Scientist: The target is a type II toxin-antitoxin system RelE/ParE family toxin from unclassified Chloroflexota.

Its sequence is: MYEINLSKKVEKELKNLRRSQPKHASQVKEKIDSLAYNPRSQDSKKVITRPEYLRVDSGEYRIFYKVFDNRKEIEIYRVDPRKDAFRW

The starting antibody Fv is: VH: QVQLQQSGAELVKPGASVKLSCKASGYTDEYDAFQWVKQRPGQGLEWIGEIFPDDGETNYNQKFKGKATLTVDTSSSTAYMQLSSLTSEDSAVYYCANYLPSRSYWGQGTTLTVSS VL: DVVMTQTPLSLPVSLGDQASISCRSSQSLLNSFGSSKLHWYLQKPGQSPKLLIYKASKRESGVPDRFSGSGSGTDFTLKISRVEAEDLGVYFCSQSLEDDYTFGGGTKLEIK

Predicted structure:
């Protein structure tokens, strides 16, 4: 089971989402939590321009993360609306 | 590897303003909020505030509202802090930092001396 | 604002001694993922702070295993099992749970 680490940016994004769209925030949090058990799920894809990073979707949101197998940690770097998740 | 390079030492007169810079190199899309920290000689660390480079949103320590103004130029990966109405109490080393989830990067610090 | 109280302010040691530094927060530092947002830094003379321990107990890469962090919620401890000369300097705890970051007042680890 991998430990989840959030960047300050992601903490801010989730806090804001909890205020404005609490159902979506709950779904995103559940998706992030699921990565602890399966960091490379079937819906996980490499970021084309930065293949050391992975992405998964939770509804209208895309989660960008990196897996550290040696210390069993996951670092979540971005959670964007899919319409805005355009570059890395 | 992320590196933070800060601008050089400043000697300024009371009442003036100064603008300090912090340039990030390396993987710019990994940068989290730029943090600014004050350290007076022989004293501890005071958090001044932060700026998120993606949207320019800021949070300030209430003590530094009106004293510090944070900006960022995303095209150059450079954060700025302007300090206004300088007094001798503003003489300190100022650090920029970027806290990633399991790592932190600190600049080398900029010494500001406010002297009449 | 989260207040961080760090003790002792000065900790004189002999090389090879065990050292213990305490940090207390005015409120719980546990986030919604169950992680304590408490970190430890070492600042050597003339240098910027360097991260040692993140999330109360995790060593940053390259930090020797003689450094250990423990605690949860509001009470945290940094231990150094056998102090070496390179460990001397000022130790700060910090919290990153709220919008404001705050630091403990520092503990100077110095030779008796």

All structures and outcomes here are computed predictions, not laboratory measurements.

The first trial makes H:D32Q and H:R103Y, numbering sequentially along the antibody's heavy (H:) and light (L:) chains and leaving target residues unprefixed. How does it fare?

Colleague: It is far inferior to the start by the score. H:D32 in CDR-H1 hydrogen-bonds to the backbone of K8 and K9, while H:R103 in CDR-H3 forms a salt bridge with E75 and a hydrogen bond with Y77. The edited antibody cannot be placed reliably, so its contacts are unknown. Either lost charge could matter, and the start remains the current lead.

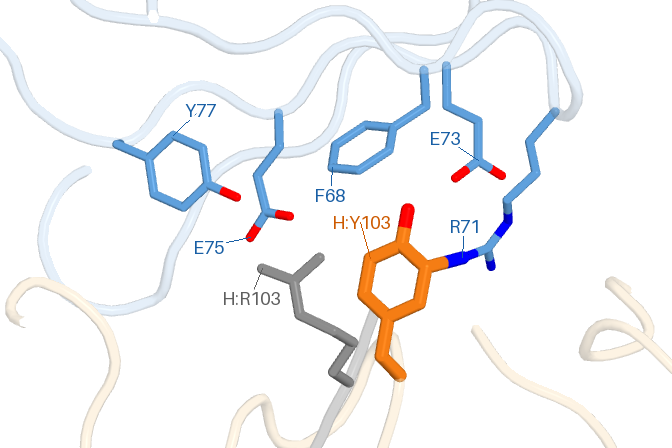
H:R103Y is shown near R71, E75 and Y77, with the old side chain gray, the new one orange and target residues blue. Each close-up shows one of several predicted models, with close polar atoms joined by dashes; the text goes by what most predictions agree on, which may be fewer bonds.

Scientist: What about H:D29G in CDR-H1?

Colleague: By the score, that is inferior. The aspartate lies against R50 and W88 and pairs with the charge of R50, whereas glycine offers only a backbone hydrogen bond to Y53. Its neighbors rearrange too: H:E30 switches from Y53 to R50, and H:D32 loses its bond to the K8 backbone. A more flexible loop may be the cost.

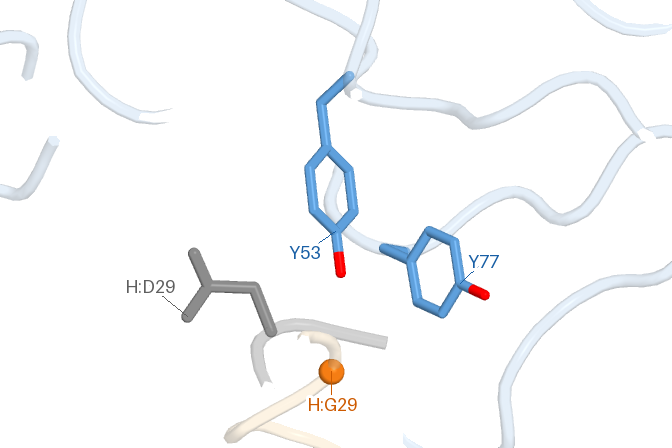
H:D29G appears beside Y53 and Y77, with the old binder laid onto the new pose.

Scientist: And H:F52L together with L:K37N and L:Y101F?

Colleague: The score rates this far inferior. In CDR-H2, H:F52 touches K8, K9 and K12 on a target helix, but leucine here reaches only K9. In CDR-L1, the salt bridge from L:K37 to E11 becomes a neutral hydrogen bond, while L:F101 in CDR-L3 stays against K8. Reduced contact with that helix is a plausible cause, though no edit is isolated.

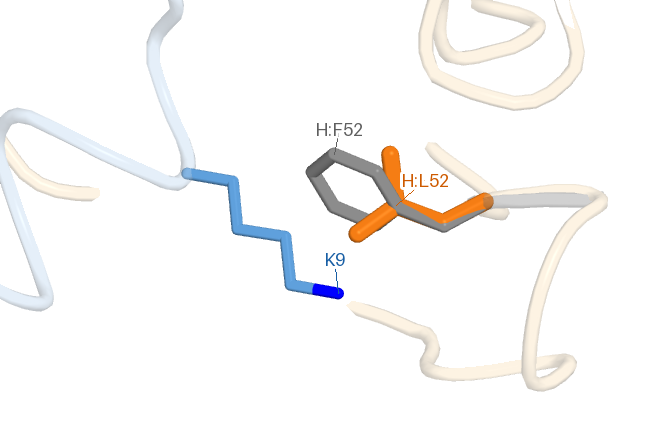
H:F52L is drawn with K9, with the old binder overlaid on the new pose.

Scientist: How do L:Y54H and L:K58Y compare?

Colleague: They come out about level with the current lead and are not kept. Framework residue L:Y54 hydrogen-bonds to E73, and histidine bonds to E3 instead. In CDR-L2, L:Y58 still rests against E3 but lacks the lysine's salt bridge. The gains and losses may roughly cancel.

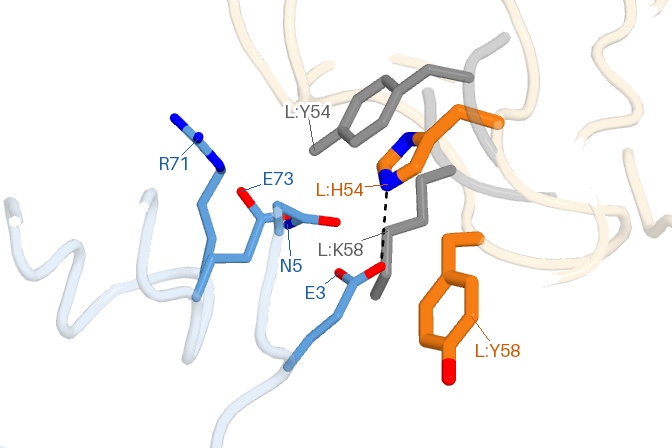
L:Y54H and L:K58Y are shown with E3, N5, R71 and E73.

Scientist: What does L:K55Y do alone?

Colleague: It makes the design far inferior by the score. This CDR-L2 lysine forms a salt bridge with E3 and a hydrogen bond with N5, both on a target strand. Tyrosine merely leans against N5, which suggests that a ring cannot replace the positive charge beside this acidic patch.

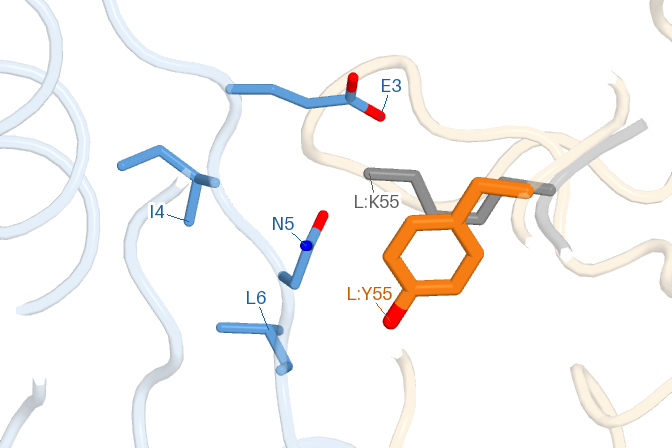
L:K55Y sits alongside E3, I4, N5 and L6.

Scientist: Suppose the edits are H:F52W, H:D54L and H:P101R.

Colleague: That combination is inferior by the score. H:W52 keeps K8 and K9 but misses K12, and H:L54 gives up a salt bridge to K9. In CDR-H3, H:P101 nestles against N5, L6, S7, E75 and Y77, whereas arginine retains only E75. A long charged chain seems to cover that surface poorly, although the other edits may contribute.

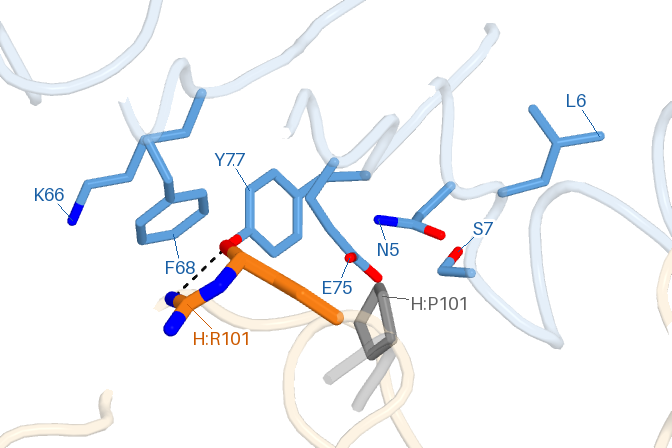
H:P101R is pictured among N5, L6, S7, E75 and Y77.

Scientist: And H:P101K by itself?

Colleague: Far inferior, by the score. Lysine contacts E75 and Y77 and hydrogen-bonds to the latter, but abandons the proline's contacts with N5, L6 and S7. As with arginine, the likely problem is lost packing across the neighboring strands.

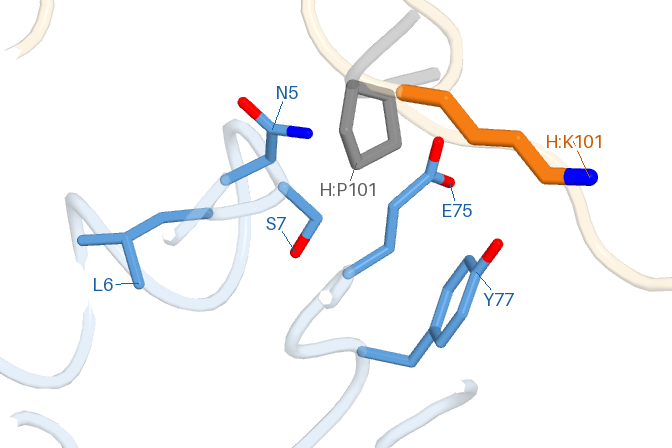
H:P101K is shown with N5, L6, S7, E75 and Y77.

Scientist: What happens with L:K37D?

Colleague: The result is far inferior by the score. The lysine pairs with E11, so aspartate would presumably turn attraction into repulsion. That remains an inference, because the prediction yields no dependable arrangement for this complex.

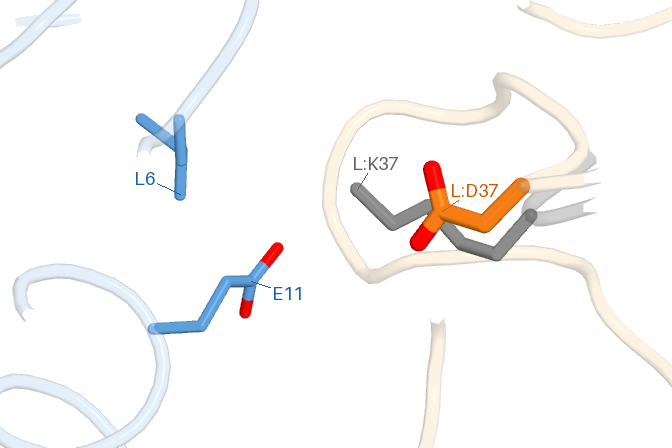
L:K37D appears near L6 and E11.

Scientist: The next trial combines H:F52L, L:N31D and L:S32D. Where does it land?

Colleague: It is inferior to the current lead by the score. Leucine now touches K9 and K12 but loses K8. In CDR-L1, L:D31 drops a faint contact with E11, and L:D32 only grazes K29, where serine has no lasting contact. H:P101 also slips off E75 and Y77, so the added acids appear to bring little to offset the lost packing.

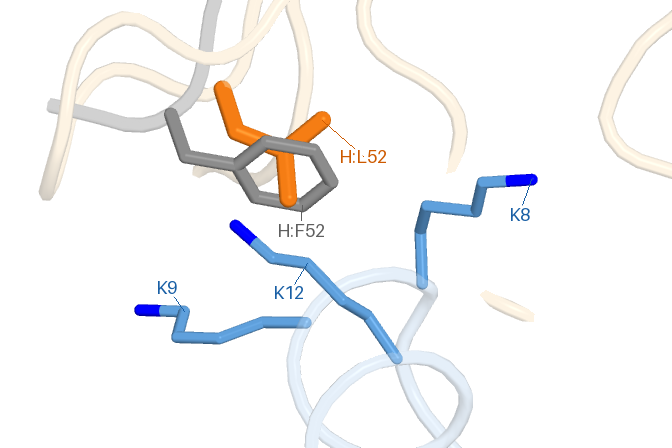
H:F52L is drawn beside K8, K9 and K12.

Scientist: What about H:F52L with H:E57D and H:P101F?

Colleague: This design is superior by the score and becomes the current lead, carrying all three edits. H:F101 covers the same residues as proline and adds I76. H:L52 contacts only K8, and the shorter H:D57 preserves the salt bridge to K12. Elsewhere, L:K55 gains a salt bridge to E73 and L:D99 one to K8. A broad nonpolar ring plausibly suits the strand surface better than lysine or arginine, but the credit belongs to the combination.

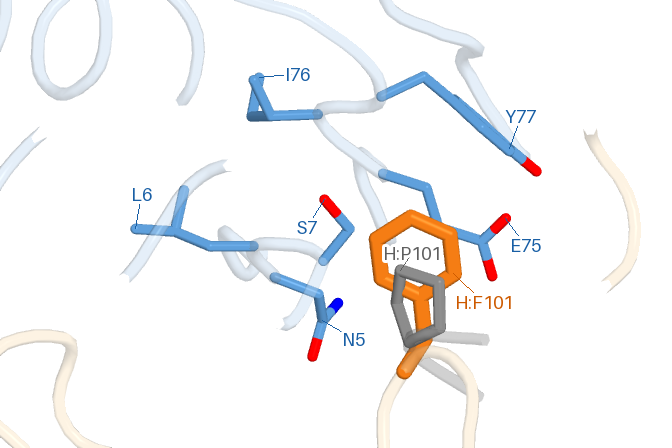
H:P101F is shown against N5, L6, S7, E75, I76 and Y77.

Scientist: From there, how does H:L100H fare?

Colleague: By the score it is superior, so it joins the current lead. The CDR-H3 leucine has no stable contact, and histidine only brushes E75 and Y77. CDR-H1 shifts, with H:Y31 gaining K9 and R78 while H:D32 leaves K8 and H:D29 trades its R50 salt bridge for contact with Y77. The effect may be indirect, since the histidine's own contacts hardly explain it.

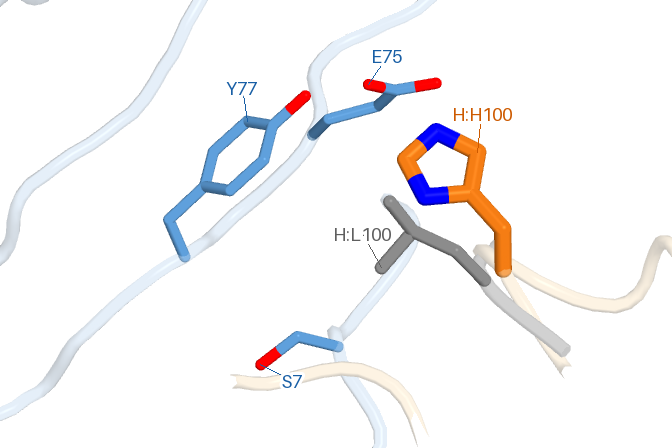
H:L100H is pictured with S7, E75 and Y77.

Scientist: And L:S32D with L:D99E?

Colleague: The score is essentially unchanged, and neither edit is kept. L:S32 hydrogen-bonds through its backbone to K29, while aspartate rests against K29 and forms a salt bridge with R18. In CDR-L3, L:D99 pairs with K8 and K15, but glutamate keeps only K15. The new charge pairing may simply offset the lost one.

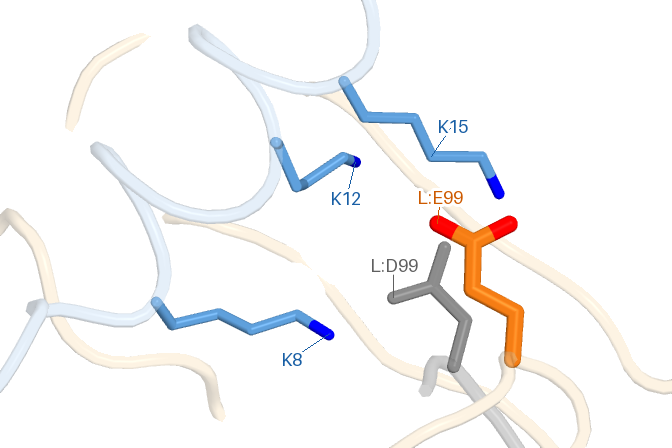
L:D99E appears with K8, K12 and K15.

Scientist: What comes of H:Y27W, H:Y99S and L:S32H?

Colleague: They roughly tie with the current lead, which stays. H:Y27 only skims Y53 and Y77, as H:Y99 does E11, and neither replacement holds a contact. L:H32 trades the backbone bond to K29 for packing and a hydrogen bond with R18. These look like minor exchanges.

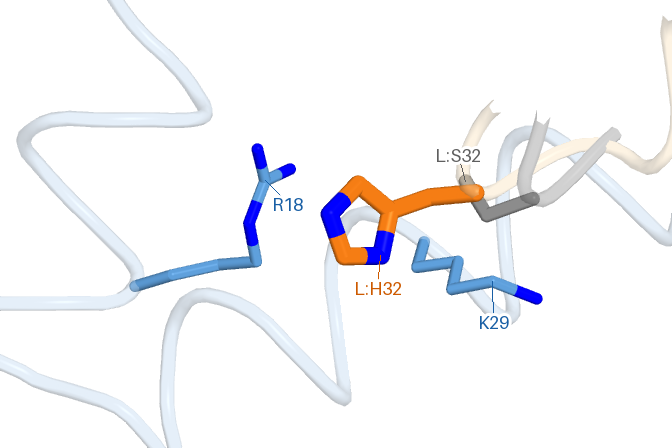
L:S32H is drawn with R18 and K29.

Scientist: How about H:D29N, H:Y99I and L:S35V?

Colleague: That set is far inferior by the score. H:N29 hydrogen-bonds to Y53 and Y77, where aspartate simply lies against Y77. H:I99 loses the faint E11 contact, and valine lacks the hydroxyl with which L:S35 can bond to E3. The antibody also shifts on the target, and H:L52 leaves K8 and K9. That displacement may outweigh the new bonds, but it cannot be traced to one edit.

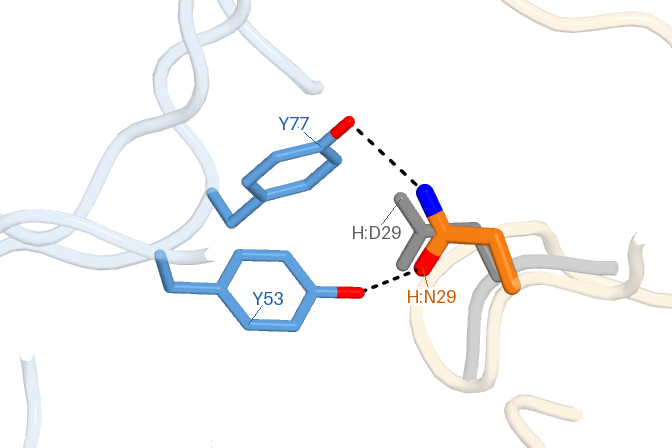
H:D29N is shown near Y53 and Y77, with the old binder superimposed on the new pose.

Scientist: What do H:Y31E and L:K58R give?

Colleague: A superior design by the score, and both enter the current lead. H:E31 keeps the tyrosine's backbone bonds to K8 and K9 and a hydrogen bond to W88, and adds a salt bridge to R78. H:E30 and H:D54 now pair with R78 too. L:R58 retains the lysine's salt bridges to E3 and E73 and adds hydrogen bonds to the backbone of R71 and K72, as arginine's broad charged head allows. Both appear to complement the local charge, though their separate shares are unknown.

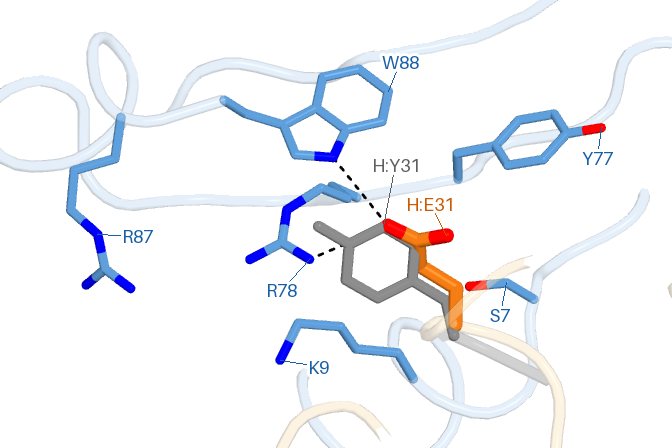
H:Y31E is pictured among S7, K9, Y77, R78 and W88.

Scientist: Next are H:Y99F, L:F33Y and L:K55I. What is the outcome?

Colleague: By the score, they are far inferior. H:F99 sheds only glancing contacts with K8 and E11, and L:Y33 covers I4, L6, K29, I32 and D33 just as phenylalanine does. L:I55 still touches E3 but loses the salt bridges to E3 and E73 and the bond to N5. H:E31 also loses its backbone bonds. Given L:K55Y, removing the lysine is the likeliest cause, though it is not isolated here.

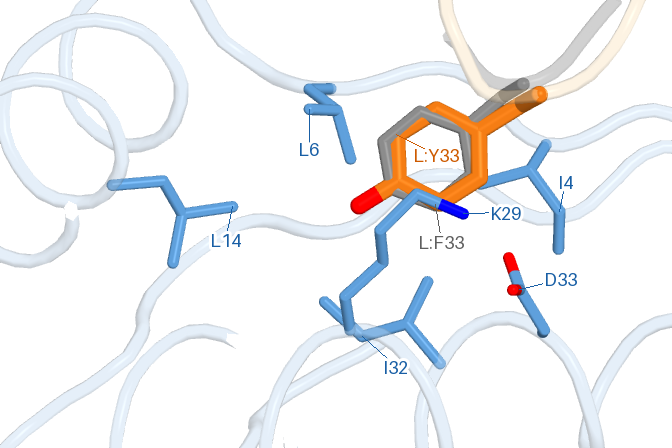
L:F33Y is shown with I4, L6, L14, K29, I32 and D33.

Scientist: And H:Y27L with L:Y101K?

Colleague: The pair is inferior by the score. H:Y27 has only marginal contact with R50 and Y53, while L:Y101 hydrogen-bonds to K8, and neither replacement engages the target steadily. The backbone bonds from H:E31 to K8 and K9 disappear as well. An extra positive charge may be unwelcome beside this lysine-rich helix.

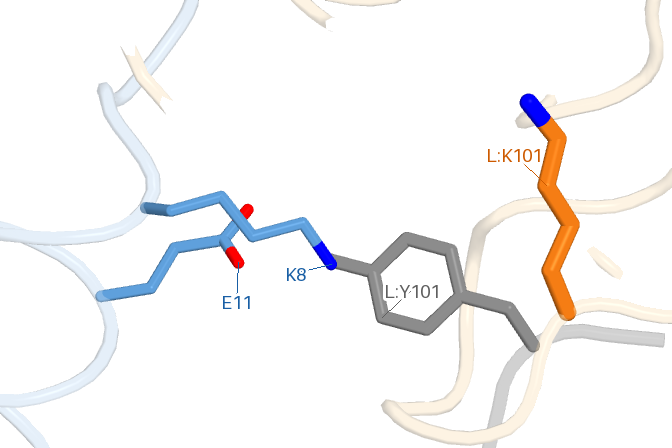
L:Y101K appears beside K8 and E11.

Scientist: How does H:D29L fare?

Colleague: It is about equal by the score and is not carried forward. The aspartate now only grazes Y53 and Y77. Leucine settles against Y77, but H:L52 loses K9 and H:D54 loses its salt bridge to R78, which may cancel the gain.

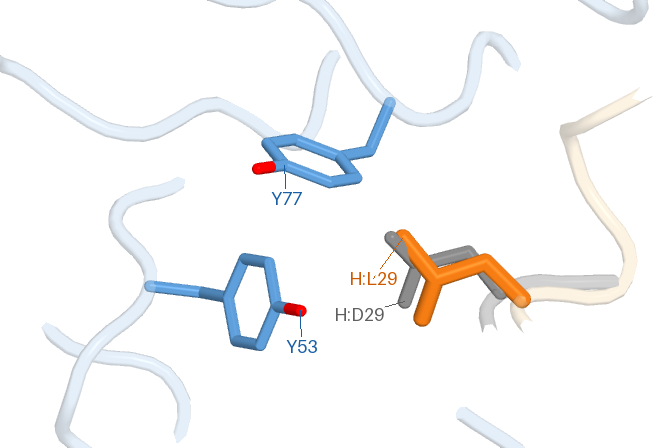
H:D29L is drawn with Y53 and Y77.

Scientist: Which design is best overall?

Colleague: The current lead, carrying H:Y31E, H:F52L, H:E57D, H:L100H, H:P101F and L:K58R. It is far superior to the start by the score, and its interface is predicted with confidence.

Its sequence is: VH: QVQLQQSGAELVKPGASVKLSCKASGYTDEEDAFQWVKQRPGQGLEWIGEILPDDGDTNYNQKFKGKATLTVDTSSSTAYMQLSSLTSEDSAVYYCANYHFSRSYWGQGTTLTVSS VL: DVVMTQTPLSLPVSLGDQASISCRSSQSLLNSFGSSKLHWYLQKPGQSPKLLIYKASRRESGVPDRFSGSGSGTDFTLKISRVEAEDLGVYFCSQSLEDDYTFGGGTKLEIK

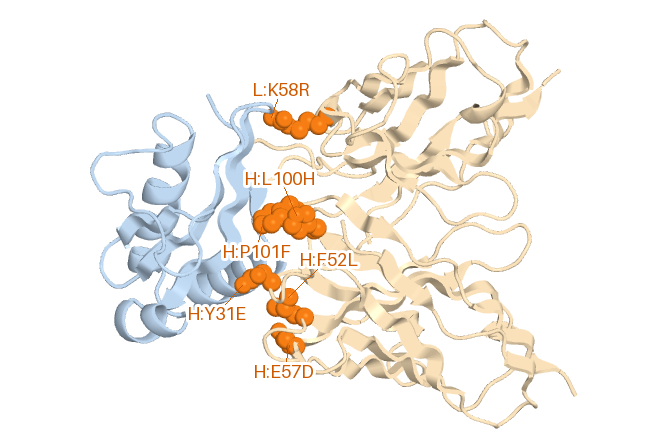
The whole final complex shows the target in pale blue and the binder in pale orange, with side chains that differ from the start as orange spheres.

Scientist: So what does this target want from a binder?

Colleague: The predictions favor nonpolar packing flanked by locally matched charges. Aromatic H:F101 spans the strands around N5 and Y77, L:F33 covers I4, L6 and I32, and H:L52 lies along K8 and K9.

Acidic side chains suit the basic patches. H:E30, H:E31 and H:D54 surround R78, while H:E50, H:D54, H:D57 and L:D99 meet the helix lysines. Backbone bonds from H:E31 to K8 and K9 and a hydrogen bond from L:Y101 to K8 complete that side. The acidic patches call for positive partners: L:K37 for E11, L:K55 and L:R58 for E3 and E73, and H:R103 for E75.

The predictions disfavor removing the charge of L:K55, reversing that of L:K37, putting a long basic side chain at H:101, or placing glycine at H:29. Preferences drawn only from combined edits are less certain, and any gain in affinity remains a prediction.